The target is a bacterial four helix bundle protein: MNKNEENDKNNLNKERDLKKRTKAFAIRIIRLVQHLNEKGPISAKIIANRQLLRSGTAVVANYRAACRCKSRKDFISKMGTEVEECDETQLWLELLIDSGLVKLQLIHDLLKESGELTAIMTKSKGSAIKNQSKNKDAG

The starting design is a 64-residue minibinder with three helices: SDEEMIEFYKLLVRLLHKKLKARGMTSAAKRRKMMRMLLGLTDDPNYKRKIAQFIDEIIEADDN

The site on the target is mostly helical. Its hydrophobic residues include I46, I47, L91, W92 and L95, accompanied by polar S43, Q51 and S99, basic R50, and acidic E84, D87, E88, E94 and D98. All structures and binding effects here are computed, and none has been tested in an experiment.

## Candidate 1: L12M

Problem: The starting binder cannot be placed reliably on the target, so L12 in helix 1 has no known partners. What does methionine do there?

Solution: L12M ranks about the same and is set aside. M12 rests against target L95 and S99, without evident benefit.

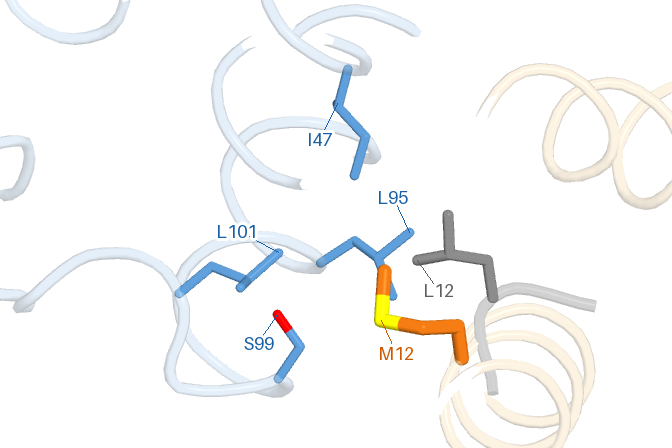
L12M near target I47, L95, S99 and L101, with the old side chain gray, the new one orange and target residues blue. Each close-up shows one of several predicted models, with close polar atoms joined by dashes; only those that persist from model to model count as bonds in the text.

## Candidate 2: L41T

Problem: The partners of L41 in binder helix 2 are equally uncertain. Does a smaller, more polar threonine matter?

Solution: The ranking hardly moves, and L41T is dropped. The binder's placement remains unresolved.

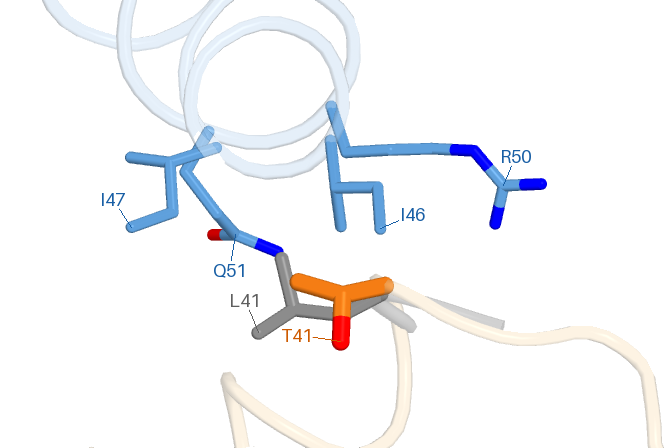
L41T beside target I46, I47, R50 and Q51.

## Candidate 3: K18P

Problem: K18P puts proline into helix 1, replacing a lysine with no established contacts. How does it fare?

Solution: It ranks far higher and becomes the best design so far. P18 has no lasting contact with the target, so contacts do not explain the gain. Proline often bends helices, and may reposition its neighbors here.

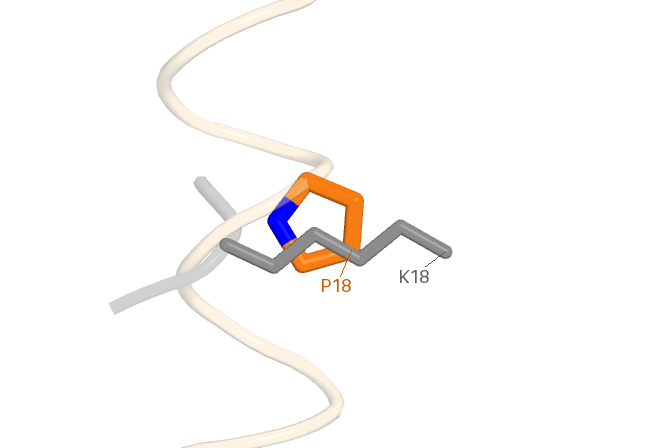
K18P, with no target residue close enough to show.

## Candidate 4: R23Y

Problem: In helix 1, R23 now forms salt bridges with target D87 and E94 and leans on L91. What happens with tyrosine?

Solution: R23Y is predicted to be very damaging and is discarded. The binder loses its reliable placement, plausibly because a neutral ring cannot replace those charge pairs.

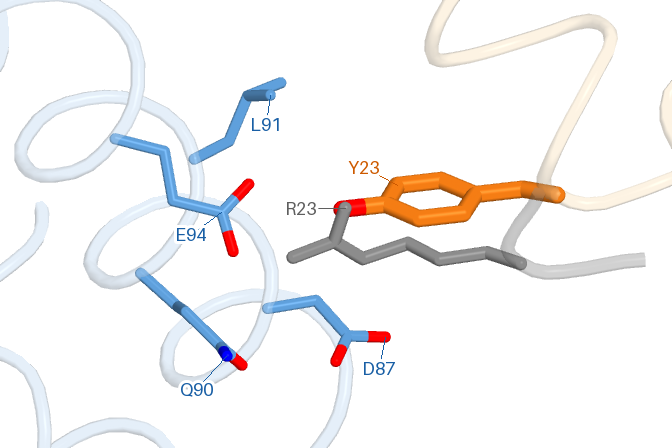
R23Y beside target D87, Q90, L91 and E94.

## Candidate 5: N46Y

Problem: N46 in helix 3 has no regular partner on the target. What does N46Y change?

Solution: It is predicted to be tolerated, without gain, and is not kept. Y46 also finds no partner, though binder R23 adds packing against target D87.

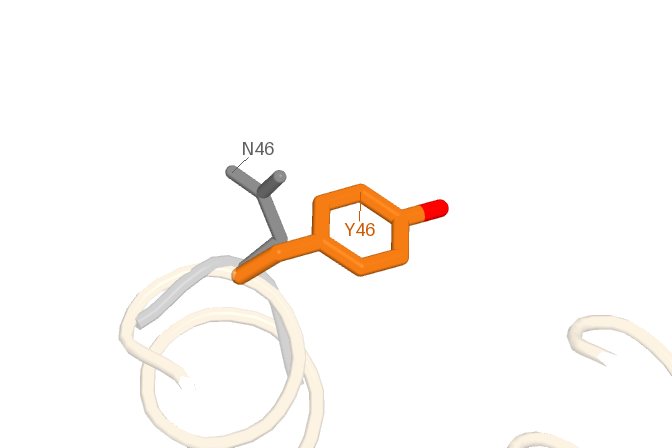
N46Y, with no target residue nearby.

## Candidate 6: M5L/N46Y/E60D

Problem: M5 in helix 1 grazes target I46, while N46 and E60 in binder helix 3 lack stable contacts. How does M5L/N46Y/E60D compare?

Solution: It ranks about level and is left behind. L5 still just brushes target I46, and the other two positions stay unengaged.

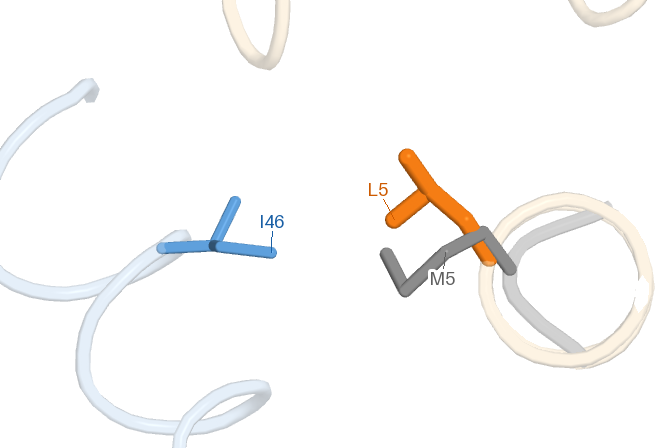
M5L beside target I46.

## Candidate 7: L16A/R23S/L41F

Problem: In helix 1, L16 contacts target L91 and L95, and binder R23 pairs with target D87 and E94. In helix 2, L41 nestles among target I46, I47, Q51 and W92, its backbone hydrogen bonding to R50. What follows from L16A/R23S/L41F?

Solution: The combination ranks lower and is dropped. A16 retains only target L95, S23 loses contact, and F41 merely skims target R50 and Q51. These losses probably outweigh a new salt bridge from binder K33 to target D87, but no single mutation can be blamed.

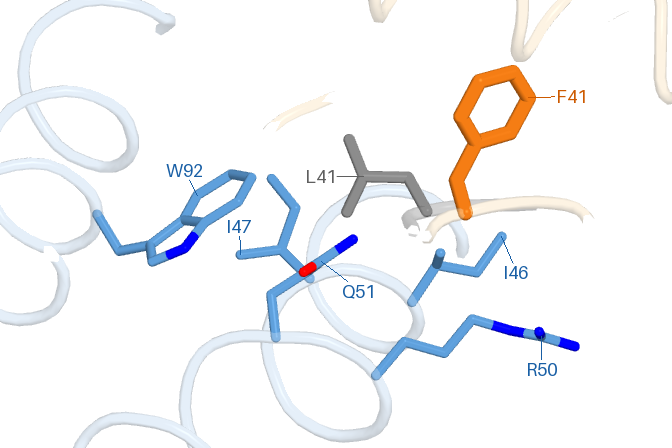
L41F among target I46, I47, R50, Q51 and W92.

## Candidate 8: L15S

Problem: L15 in helix 1 lies against target D98 and S99. How does serine suit these polar neighbors?

Solution: L15S is predicted to diminish binding sharply and is rejected. S15 only grazes target L95 and D98, and binder K19, L20 and M34 lose packing. Leucine's bulk seems to help seat the helix, even beside polar residues.

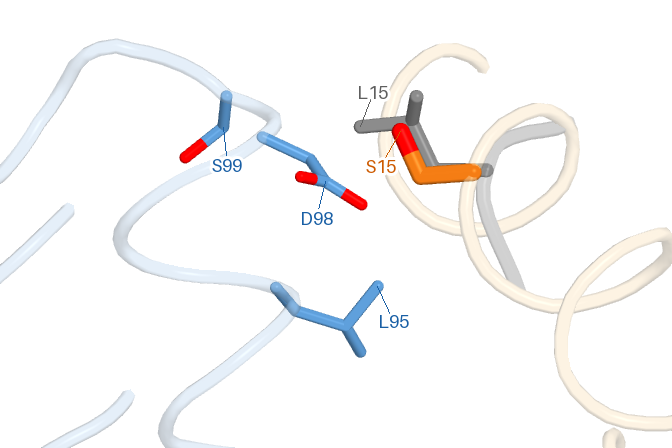
L15S beside target L95, D98 and S99.

## Candidate 9: L41I

Problem: L41I swaps leucine for its isomer where helix 2 meets target I46, I47, R50, Q51 and W92. Does branching matter?

Solution: This candidate ranks far lower, so leucine stays. I41 keeps target I46 and I47 but loses Q51, W92 and the backbone hydrogen bond to R50. Branching nearer the backbone probably spoils the fit.

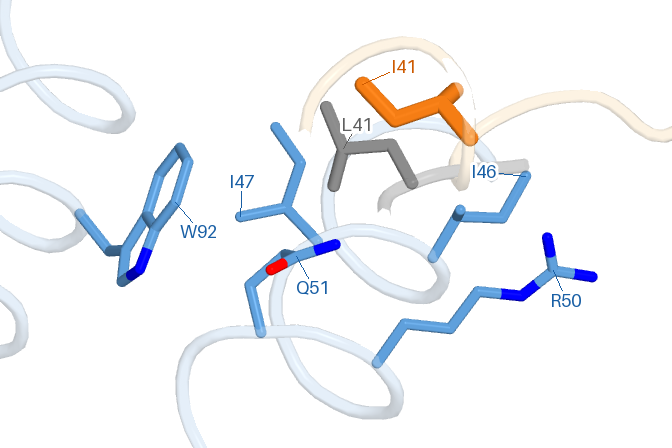
L41I among target I46, I47, R50, Q51 and W92.

## Candidate 10: L41M

Problem: What if flexible, unbranched methionine takes leucine's place among those same target residues?

Solution: L41M is predicted to be highly damaging and is discarded. M41 reaches target I46, I47 and Q51, but misses W92 and the R50 hydrogen bond. Binder L20, M34 and M37 also slip off target L91. Shape apparently matters here beyond hydrophobicity.

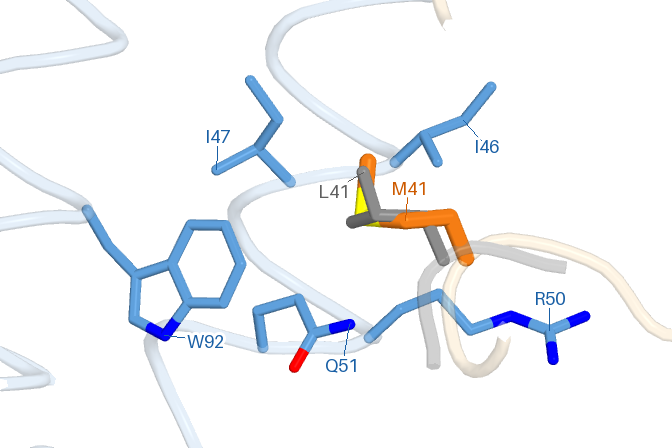
L41M among target I46, I47, R50, Q51 and W92.

## Candidate 11: E7A/A52S/F54W

Problem: E7 in helix 1 and A52 and F54 in helix 3 make no persistent target contact. What does E7A/A52S/F54W do?

Solution: It is predicted to boost binding, and all three mutations carry forward. None of the new residues engages the target. An effect on the binder's own fold is possible, but the credit cannot be divided.

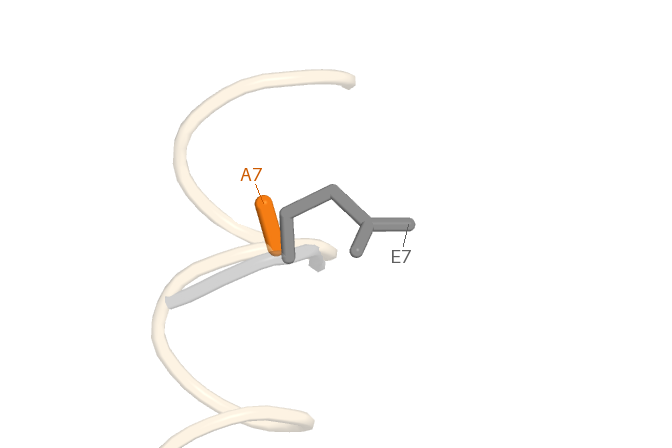
E7A, with no target residue nearby.

## Candidate 12: K10R

Problem: K10 in helix 1 has no consistent target partner. Does trading it for another positive residue register?

Solution: K10R is predicted to be neutral and is not adopted. Arginine preserves the charge and likewise stays unengaged.

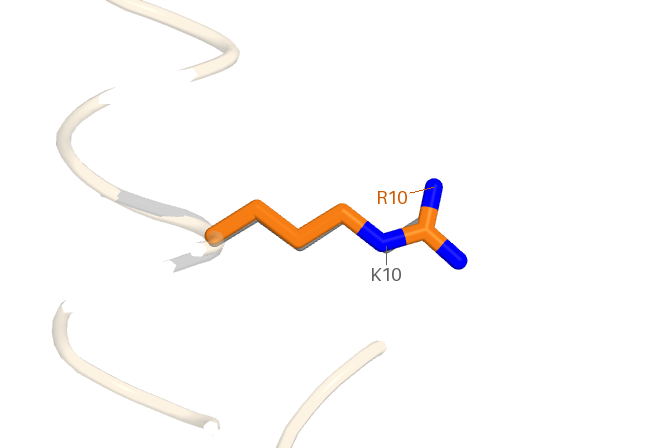
K10R, with no target residue in range.

## Candidate 13: R14P

Problem: R14, also in helix 1, lacks a stable target contact. What comes of a proline one turn before binder P18?

Solution: R14P ranks higher and joins the best design so far. P14 finds no partner, binder R23 loses its bonds to target Q90 and E94, and binder M34 leaves target L91. These contacts do not explain the improvement, which may reflect altered helix shape.

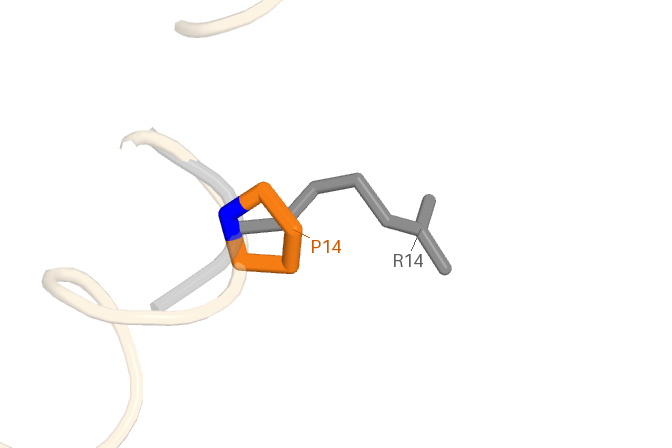
R14P, with no target residue close enough to show.

## Candidate 14: M5D/Y9M/D43H

Problem: In helix 1, M5 now sits against target I46, which binder Y9 lightly brushes. In a binder loop, D43 forms a salt bridge with target R50. How does M5D/Y9M/D43H fare?

Solution: It ranks far lower and is dropped. All three positions lose contact, and binder G40 loses its backbone hydrogen bond to target R50. Placing charge near hydrophobic target I46 and removing the salt bridge could both contribute.

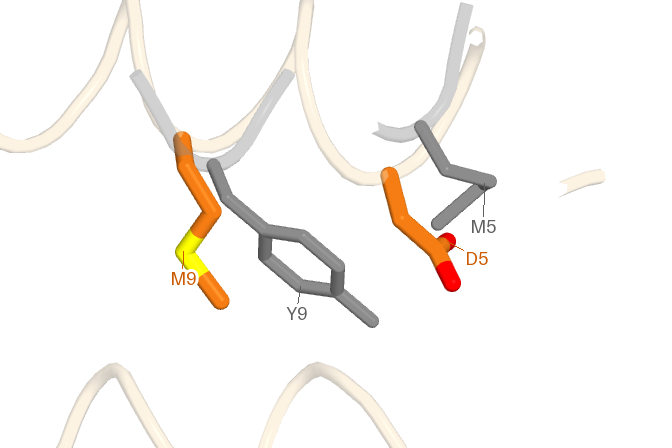
M5D and Y9M, with the old binder overlaid on the new pose and no target residue nearby.

## Candidate 15: K19M

Problem: K19 in helix 1 lies along target L91 and E94 and forms salt bridges with E94 and D98. What happens with similarly sized, uncharged methionine?

Solution: K19M is predicted to diminish binding greatly, so lysine stays. The binder can no longer be placed with confidence, suggesting that the charge anchors it.

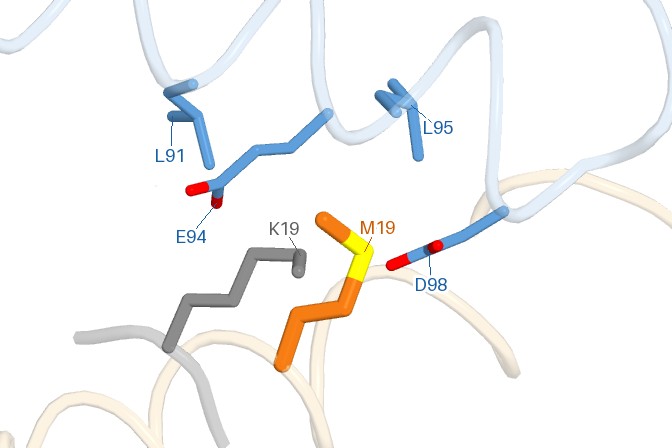
K19M beside target L91, E94, L95 and D98.

## Candidate 16: M37R

Problem: M37 in helix 2 contacts target E88, L91 and W92, and its backbone hydrogen bonds to Q51. How does arginine suit this mixed surface?

Solution: M37R ranks far lower and is rejected. R37 pairs with target E88 but approaches the target's positive R54, and the binder shifts. Repulsion and lost hydrophobic packing likely outweigh the new salt bridge.

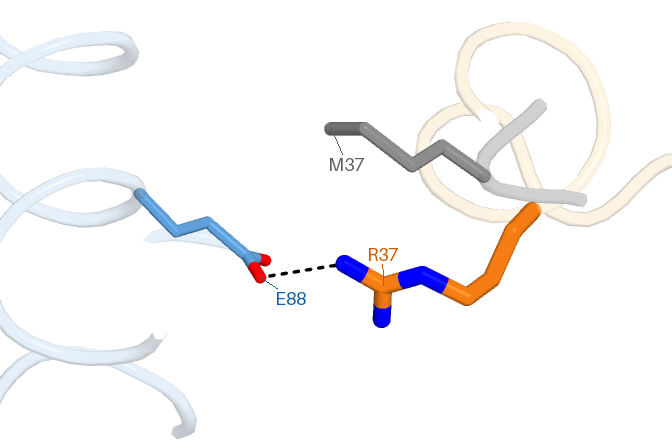
M37R near target E88, with the old binder overlaid on the new pose.

## The resulting design

The overall best is candidate 13, which carries E7A/R14P/K18P/A52S/F54W and ranks far higher than the start: SDEEMIAFYKLLVPLLHPKLKARGMTSAAKRRKMMRMLLGLTDDPNYKRKISQWIDEIIEADDN

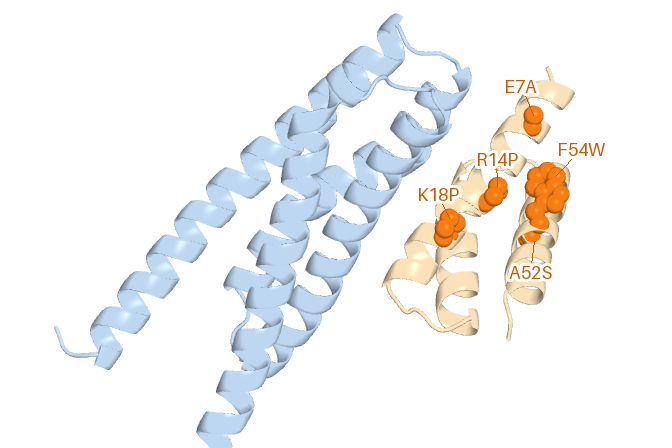
The final complex, with the target pale blue, the binder pale orange and side chains changed from the start as orange spheres.

## What this target wants

The retained mutations make no steady target contact and presumably act indirectly. At the interface, the predictions favor hydrophobic side chains along helix 1: M5 and F8 near target I46 and I47, L11 and L15 by target S99, and L16 and L20 over target L91. In helix 2, they favor methionine at 37 and specifically leucine at 41, both against target W92, with backbone hydrogen bonds from binder M37, G40 and L41 to target Q51 or R50.

Around this core, they favor complementary charges: binder K19 with target E94 and D98, binder R23 with target D87, binder R36 with target E88, and binder D43 with target R50. They argue against neutralizing binder position 19 or 23, shrinking L15 to serine, reshaping L41, or placing positive charge at 37.